# A Minibinder for the Cyclophilin TM1367-like Domain-Containing Protein of an Asgard Archaeon

The target is the cyclophilin TM1367-like domain-containing protein from the Asgard group.

Target sequence: MVVKLENAKIESMEETETKNLRLLEISSREGEAKLTLELPEVLCETLDSEEPVDVHISPRETKRGSQSSIYAKGTIFKMKGNEDLRVVGSIGGLRMVISIKGASSTERRSFESEEFYIAIS

Starting binder: NKKLEEAIKVLEEGEKKGYPVSKSGIEDFVEIYKETGSLKKAIKKLMGKDLHLPKEEKKIYEKQKKELEDRLMEIVNQ

Modelled complex:
Amino acid sequence: MVVKLENAKIESMEETETKNLRLLEISSREGEAKLTLELPEVLCETLDSEEPVDVHISPRETKRGSQSSIYAKGTIFKMKGNEDLRVVGSIGGLRMVISIKGASSTERRSFESEEFYIAIS
Amino acid sequence: NKKLEEAIKVLEEGEKKGYPVSKSGIEDFVEIYKETGSLKKAIKKLMGKDLHLPKEEKKIYEKQKKELEDRLMEIVNQ
Repeated sequence: MVVKLENAKIESMEETETKNLRLLEISSREGEAKLTLELPEVLCETLDSEEPVDVHISPRETKRGSQSSIYAKGTIFKMKGNEDLRVVGSIGGLRMVISIKGASSTERRSFESEEFYIAIS
Repeated sequence: NKKLEEAIKVLEEGEKKGYPVSKSGIEDFVEIYKETGSLKKAIKKLMGKDLHLPKEEKKIYEKQKKELEDRLMEIVNQ
């Protein structure tokens, strides 16, 4: 089970109050999904905010993910909603938030695992 | 809670030093603690992660992560 945001738009890559961290905001092509992710700036330097990206979120490690320029494992600690789903996770103290309008049952089940893996390419 | 306050201070010190924990991450740590009632579980949920980094940055990341985890677990084990 995988949540995919293909050809998604990088809305912003802003400095944070925390040294060497950027806040990455990504929206899906049709706007149904939004992702906010804190990442070390060294990883953000591999991204071009003018270019679309593919985002994959999975409860398990994937070969596609291990080949991505950005790949991380975190934990989910909050999940709210049904069809308008909001999920909050942590990558070792870096916040991940994903909101999905009209989330499918498959998408909702993808976040029922405690762990998540996120790949951005 | 005295142990929670000490743990928050450890995380805040790390954040100020540029360790890979954000102000938002510290807020999330507190929320996880409130939901679980356990400092140990909150630490494990917060720190259970991996991040693909270039070789030199990965070494620093792992050292900083271990330093934080060790300090937090000392508080748990008081």

Every structure and every outcome described here is computed, not measured at the bench.

## L51→E

On the matter of L51→E, predicted binding suffers relative to the template, which at this point is the starting design. L51 lies in a binder loop, where it packs against the target's P40, L43 and A72. E51 has only light contact with the target's K73, I91 and G92. A likely reason is that a charged side chain is a poor substitute for leucine beside nonpolar residues. The template stays as it was.

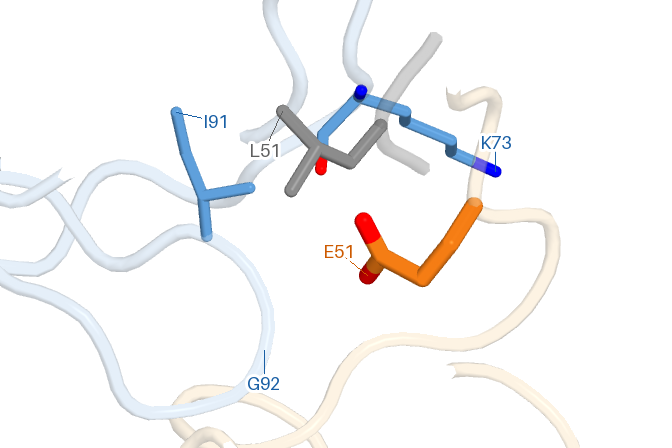
Close-up of L51→E, with the old side chain in gray, the new one in orange and the target's K73, I91 and G92 in blue; the old binder is laid onto the new pose. Throughout, dashed lines are the polar contacts of just the one model drawn; the text follows the consensus of the predictions, so the two can differ.

## D28→F

With the template as the baseline, D28→F is predicted to lower affinity for the target by a wide margin. D28, on the binder's second helix, packs on the target's F77 and forms a salt bridge with its R95. F28 keeps F77 and adds V88, G89 and S90, but it cannot pair with R95, and the neighboring E27 loses its own salt bridge to that arginine. The loss of negative charge facing R95 probably outweighs the added packing. The mutation is not carried forward.

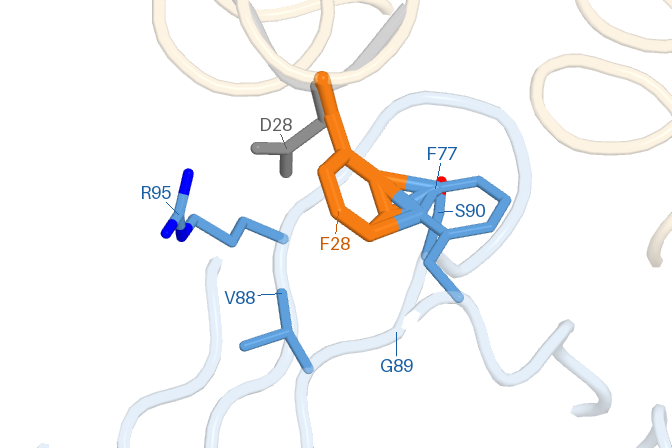
Close-up of D28→F with the target's F77, V88, G89, S90 and R95.

## D50→S

The predicted affinity flag for D50→S reads FLAT: the candidate is about level with the template. D50 sits in a binder loop and meets the target's K73 through a hydrogen bond between the two backbones. S50 makes the same bond. Since the backbone does the work in both cases, the side chain here probably matters little, although some packing by the binder's K49 and L51 is lost nearby. The template is kept.

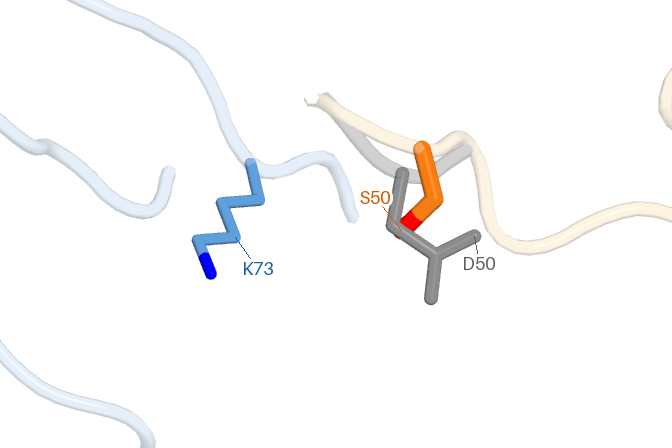
Close-up of D50→S with the target's K73.

## S22→T

With S22→T, the binder is predicted to hold the target far less firmly. S22, in the loop before the second helix, hydrogen-bonds to the target's E38, and it reaches G93 twice, backbone to backbone and from its side chain to the G93 backbone. T22 keeps the first two bonds and packs on E38, but the side-chain bond to G93 is gone. That missing bond may account for part of the drop; threonine's extra bulk may also count. Serine stays in the template.

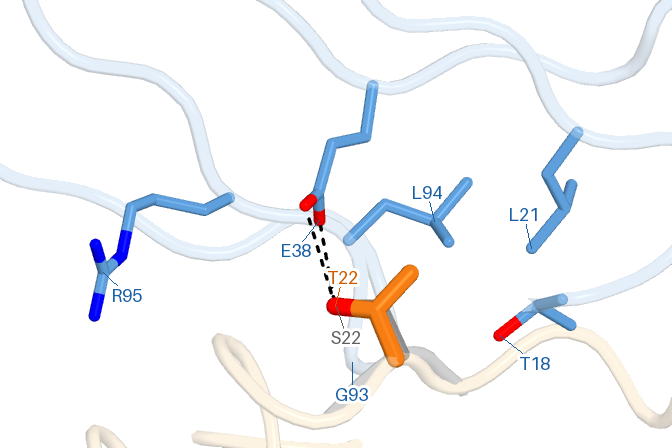
Close-up of S22→T with the target's T18, L21, E38, G93, L94 and R95.

## P54→A

For P54→A, predicted binding to the target is much lower. P54 is a loop residue that makes only slight contact with the target's V42 and L43, and A54 makes no lasting contact at all. Alanine offers less nonpolar surface, which fits the direction of the change. So small a contact does not explain so large a fall, however. Proline remains.

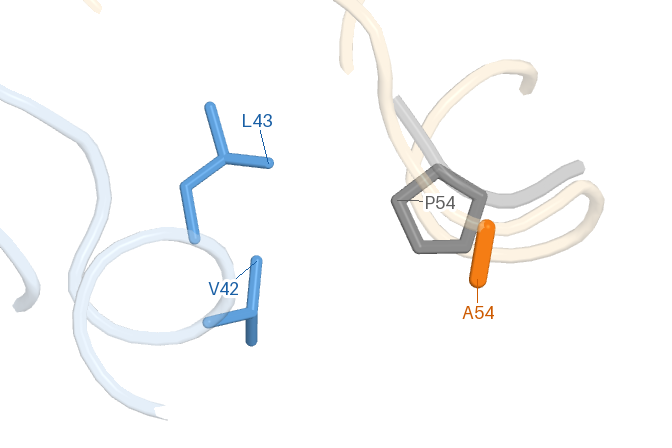
Close-up of P54→A with the target's V42 and L43.

## G25→S

On the matter of G25→S, predicted binding suffers badly. G25, on the second helix, lightly touches the target's G93. S25 packs there and its side chain hydrogen-bonds to the G93 backbone, a gain on paper. Around it, though, the binder's S22 loses its own side-chain bond to G93, S24 loses a backbone hydrogen bond to the target's R95, and E27 loses its salt bridge with R95. The new bond probably costs more than it brings. The template is unchanged.

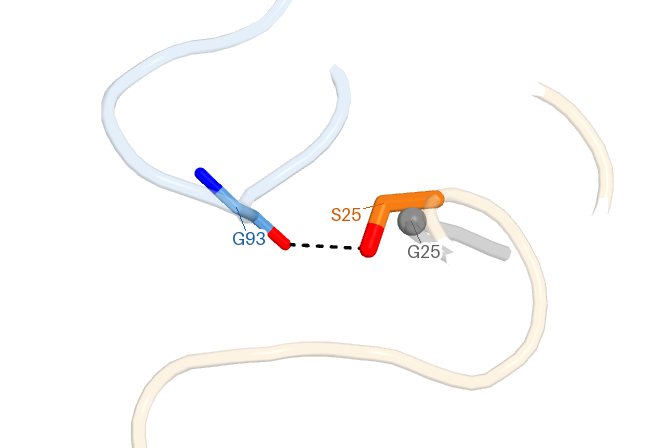
Close-up of G25→S with the target's G93.

## K23→Y

With the template as the baseline, K23→Y is predicted to lower affinity for the target. K23, near the start of the second helix, packs on the target's E17, and Y23 packs on the same residue. The listed contact therefore does not separate the two. Charge might: lysine is positive beside a negative glutamate, and tyrosine is neutral. Lysine is retained.

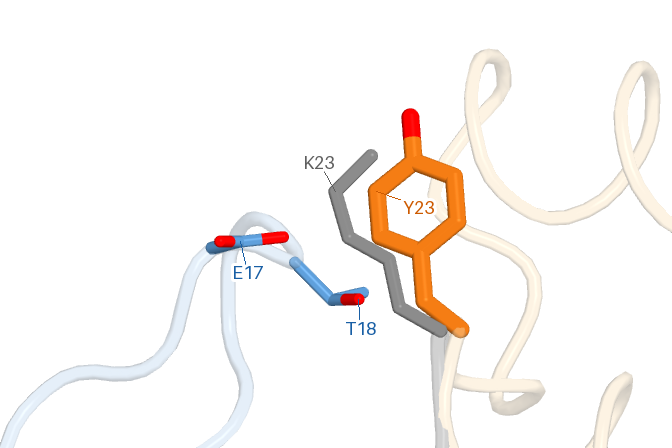
Close-up of K23→Y with the target's E17 and T18.

## E31→A

For E31→A the predicted affinity flag is FLAT, with candidate and template about equal. E31, on the second helix, forms a salt bridge with the target's K78. A31 gives that up and lightly touches F77 instead. The salt bridge apparently contributes little to the prediction. The mutation is not adopted.

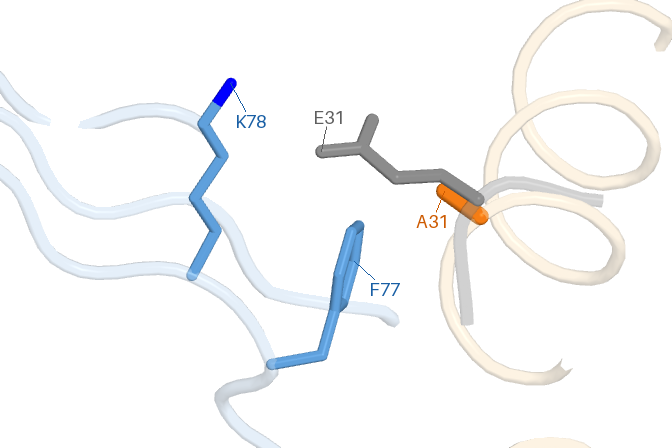
Close-up of E31→A with the target's F77 and K78.

## L53→E

With L53→E, the binder is predicted to hold the target far less firmly. L53, in the loop leading to the last helix, packs on the target's L43. E53 has no lasting contact with the target. Nearby, the binder's K49 loses its packing on I91 and G92, and L51 loses P40, while K23 gains a salt bridge with E17. A charged side chain is likely a poor partner for L43. Leucine stays.

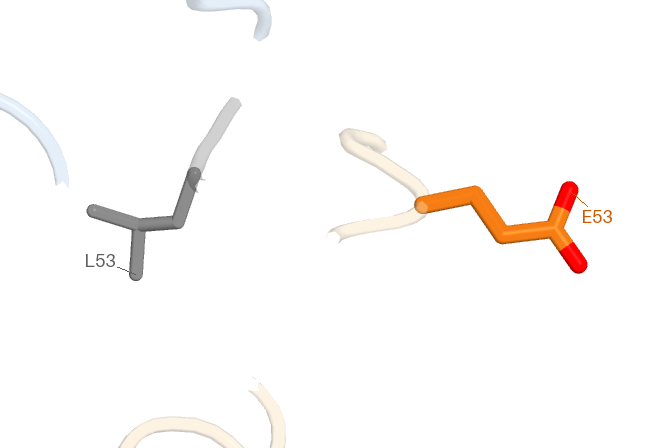
Close-up of L53→E, with the old binder laid onto the new pose; no target residue is close enough to be drawn.

## G48→I

For G48→I, predicted binding to the target is higher. G48 is a loop residue that lightly touches the target's K73, G74 and T75. I48 packs on K73 and E115. There is a price next door: the binder's K45 loses a backbone hydrogen bond to T75, and L46 loses both its backbone bond with G92 and its packing on G93. The isoleucine probably pays for this by adding a sizable side chain where glycine has none. G48→I is carried forward, and the template now includes it.

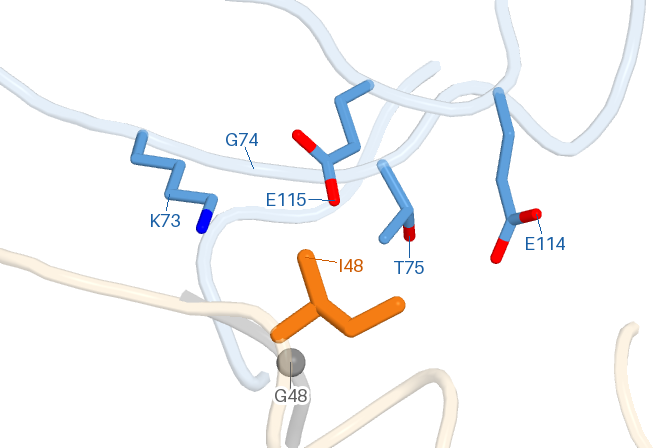
Close-up of G48→I with the target's K73, G74, T75, E114 and E115.

## S22→F

On the matter of S22→F, predicted binding suffers heavily. In the updated template, S22 still makes its hydrogen bonds to the target's E38 and G93. F22 makes none of them and packs on T18 and L21 instead. The binder's E15 also loses its contacts with T18. As with threonine, the side-chain bond to G93 disappears, and here the other bonds go too, which probably explains much of the loss. The template remains the one with I48.

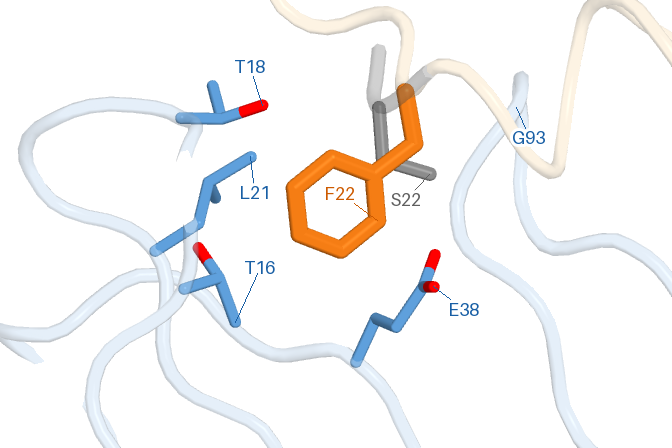
Close-up of S22→F with the target's T16, T18, L21, E38 and G93.

## L46→F

With the template as the baseline, L46→F is predicted to raise affinity for the target. L46, on the third helix, packs on the target's G92. F46 covers both G92 and G93. Other binder residues gain packing as well: K45 on F77, I48 on E114 and L51 on L94. The larger, aromatic side chain likely suits this glycine surface, which has no side chains of its own. L46→F joins G48→I in the template.

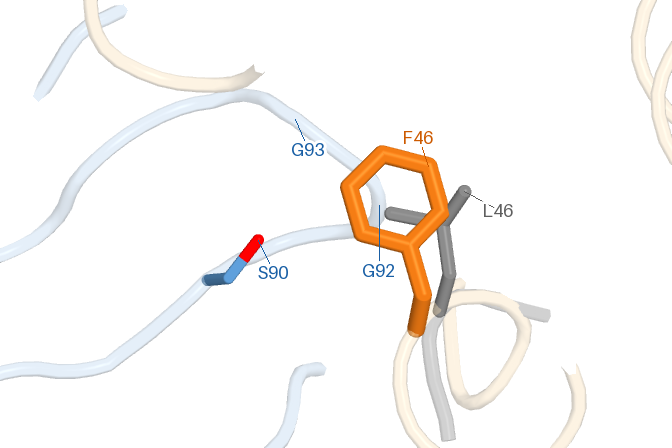
Close-up of L46→F with the target's S90, G92 and G93.

## L51→Y

The predicted affinity flag for L51→Y reads DOWN, and by a large step. In the current template, L51 packs on the target's P40, I91 and L94. Y51 touches all three plus L43 and A72, and the binder's H52 gains a side-chain hydrogen bond to the S66 backbone. Against that, P20 loses L94, and I48 loses E114 and E115. The contact tally does not explain the fall. One possibility is that tyrosine, like glutamate before it, brings a polar group into a mostly nonpolar patch. Leucine is kept.

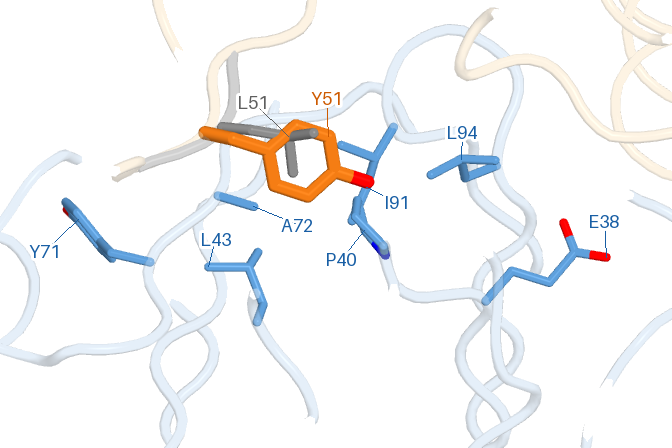
Close-up of L51→Y with the target's E38, P40, L43, Y71, A72, I91 and L94.

## S22→P

With S22→P, the binder is predicted to hold the target far less firmly. P22 packs on the target's L21 and L94 but makes none of serine's hydrogen bonds to E38 and G93. Proline has no side-chain group that can form them, so their loss is the likeliest cause. The template does not change.

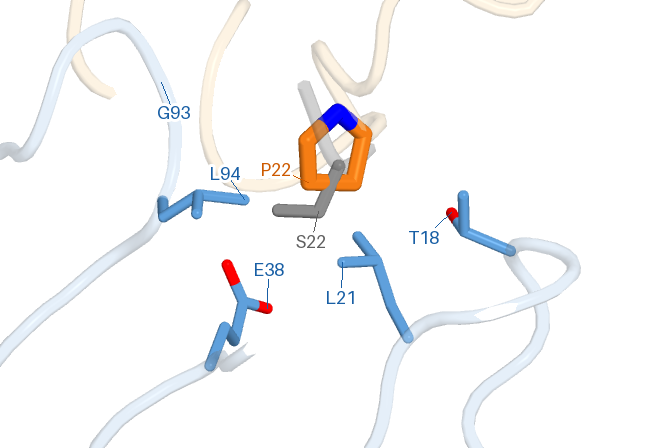
Close-up of S22→P with the target's T18, L21, E38, G93 and L94.

## I32→S

For I32→S, predicted binding to the target is lower. I32, on the second helix, packs on the target's F77, and S32 still does. The binder's E31 and E35 both lose their packing on F77, however, and I48 loses E114. A small, polar serine probably offers the aromatic ring less than isoleucine does. I32 stays in place.

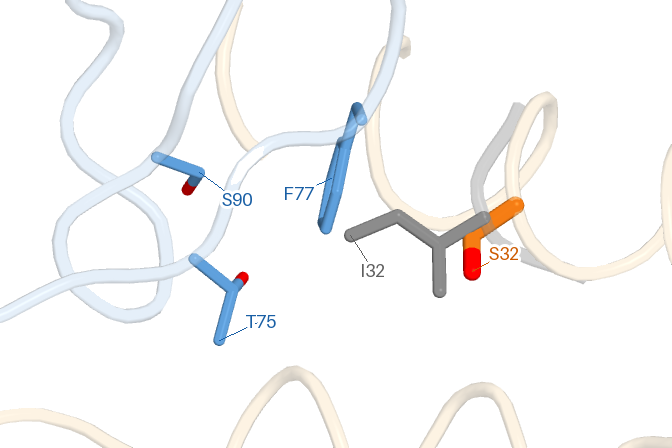
Close-up of I32→S with the target's T75, F77 and S90.

## V21→P

On the matter of V21→P, predicted binding suffers. V21, in the loop before the second helix, lightly touches the target's T18, L21, G92, G93 and L94. P21 packs on G93, and several hydrogen bonds and contacts appear elsewhere, while I48 loses E114 and E115 and E35 loses F77. These mixed changes do not clearly explain the result. The template stands.

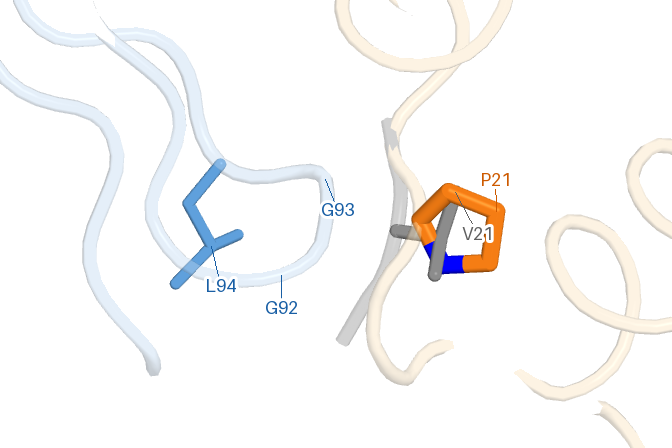
Close-up of V21→P with the target's G92, G93 and L94.

## The Final Design

The best design overall is the starting binder with G48→I + L46→F, predicted to bind far better than the start.

Final binder: NKKLEEAIKVLEEGEKKGYPVSKSGIEDFVEIYKETGSLKKAIKKFMIKDLHLPKEEKKIYEKQKKELEDRLMEIVNQ

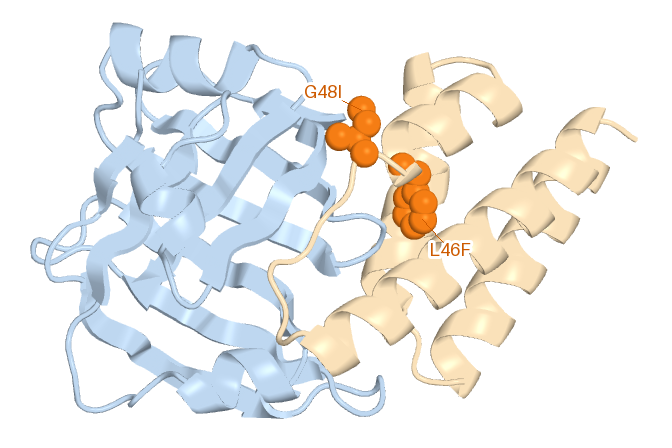
The whole final complex, with the target in pale blue, the binder in pale orange and the side chains that differ from the start as orange spheres.

## What This Target Wants from a Binder

The predictions favor a binder that fills the surface around the target's glycines and the neighboring strand. Position 48 does better with isoleucine than with glycine, and position 46 better with phenylalanine than with leucine, so nonpolar bulk is favored at both.

Position 22 calls for serine. Threonine, phenylalanine and proline all fall far behind, and all three lose the side-chain hydrogen bond to the G93 backbone. Nearby, G25 is best left as glycine and V21 as valine, though the reason for the latter is unclear.

On the second helix, the predictions favor a negative charge at position 28, facing the target's R95, and a nonpolar side chain at position 32, against F77. Lysine is preferred to tyrosine at position 23, near E17.

In the loop beside P40, V42 and L43, leucine is favored at 51 and 53, and proline at 54. Glutamate is costly at both leucine positions, and tyrosine at 51 is costly despite its added contacts.

Positions 31 and 50 tolerate the one change tried at each, so they may be free for other purposes. The broader caution is that a new contact is not a gain in itself: several candidates add packing or a hydrogen bond and are still predicted to bind less well.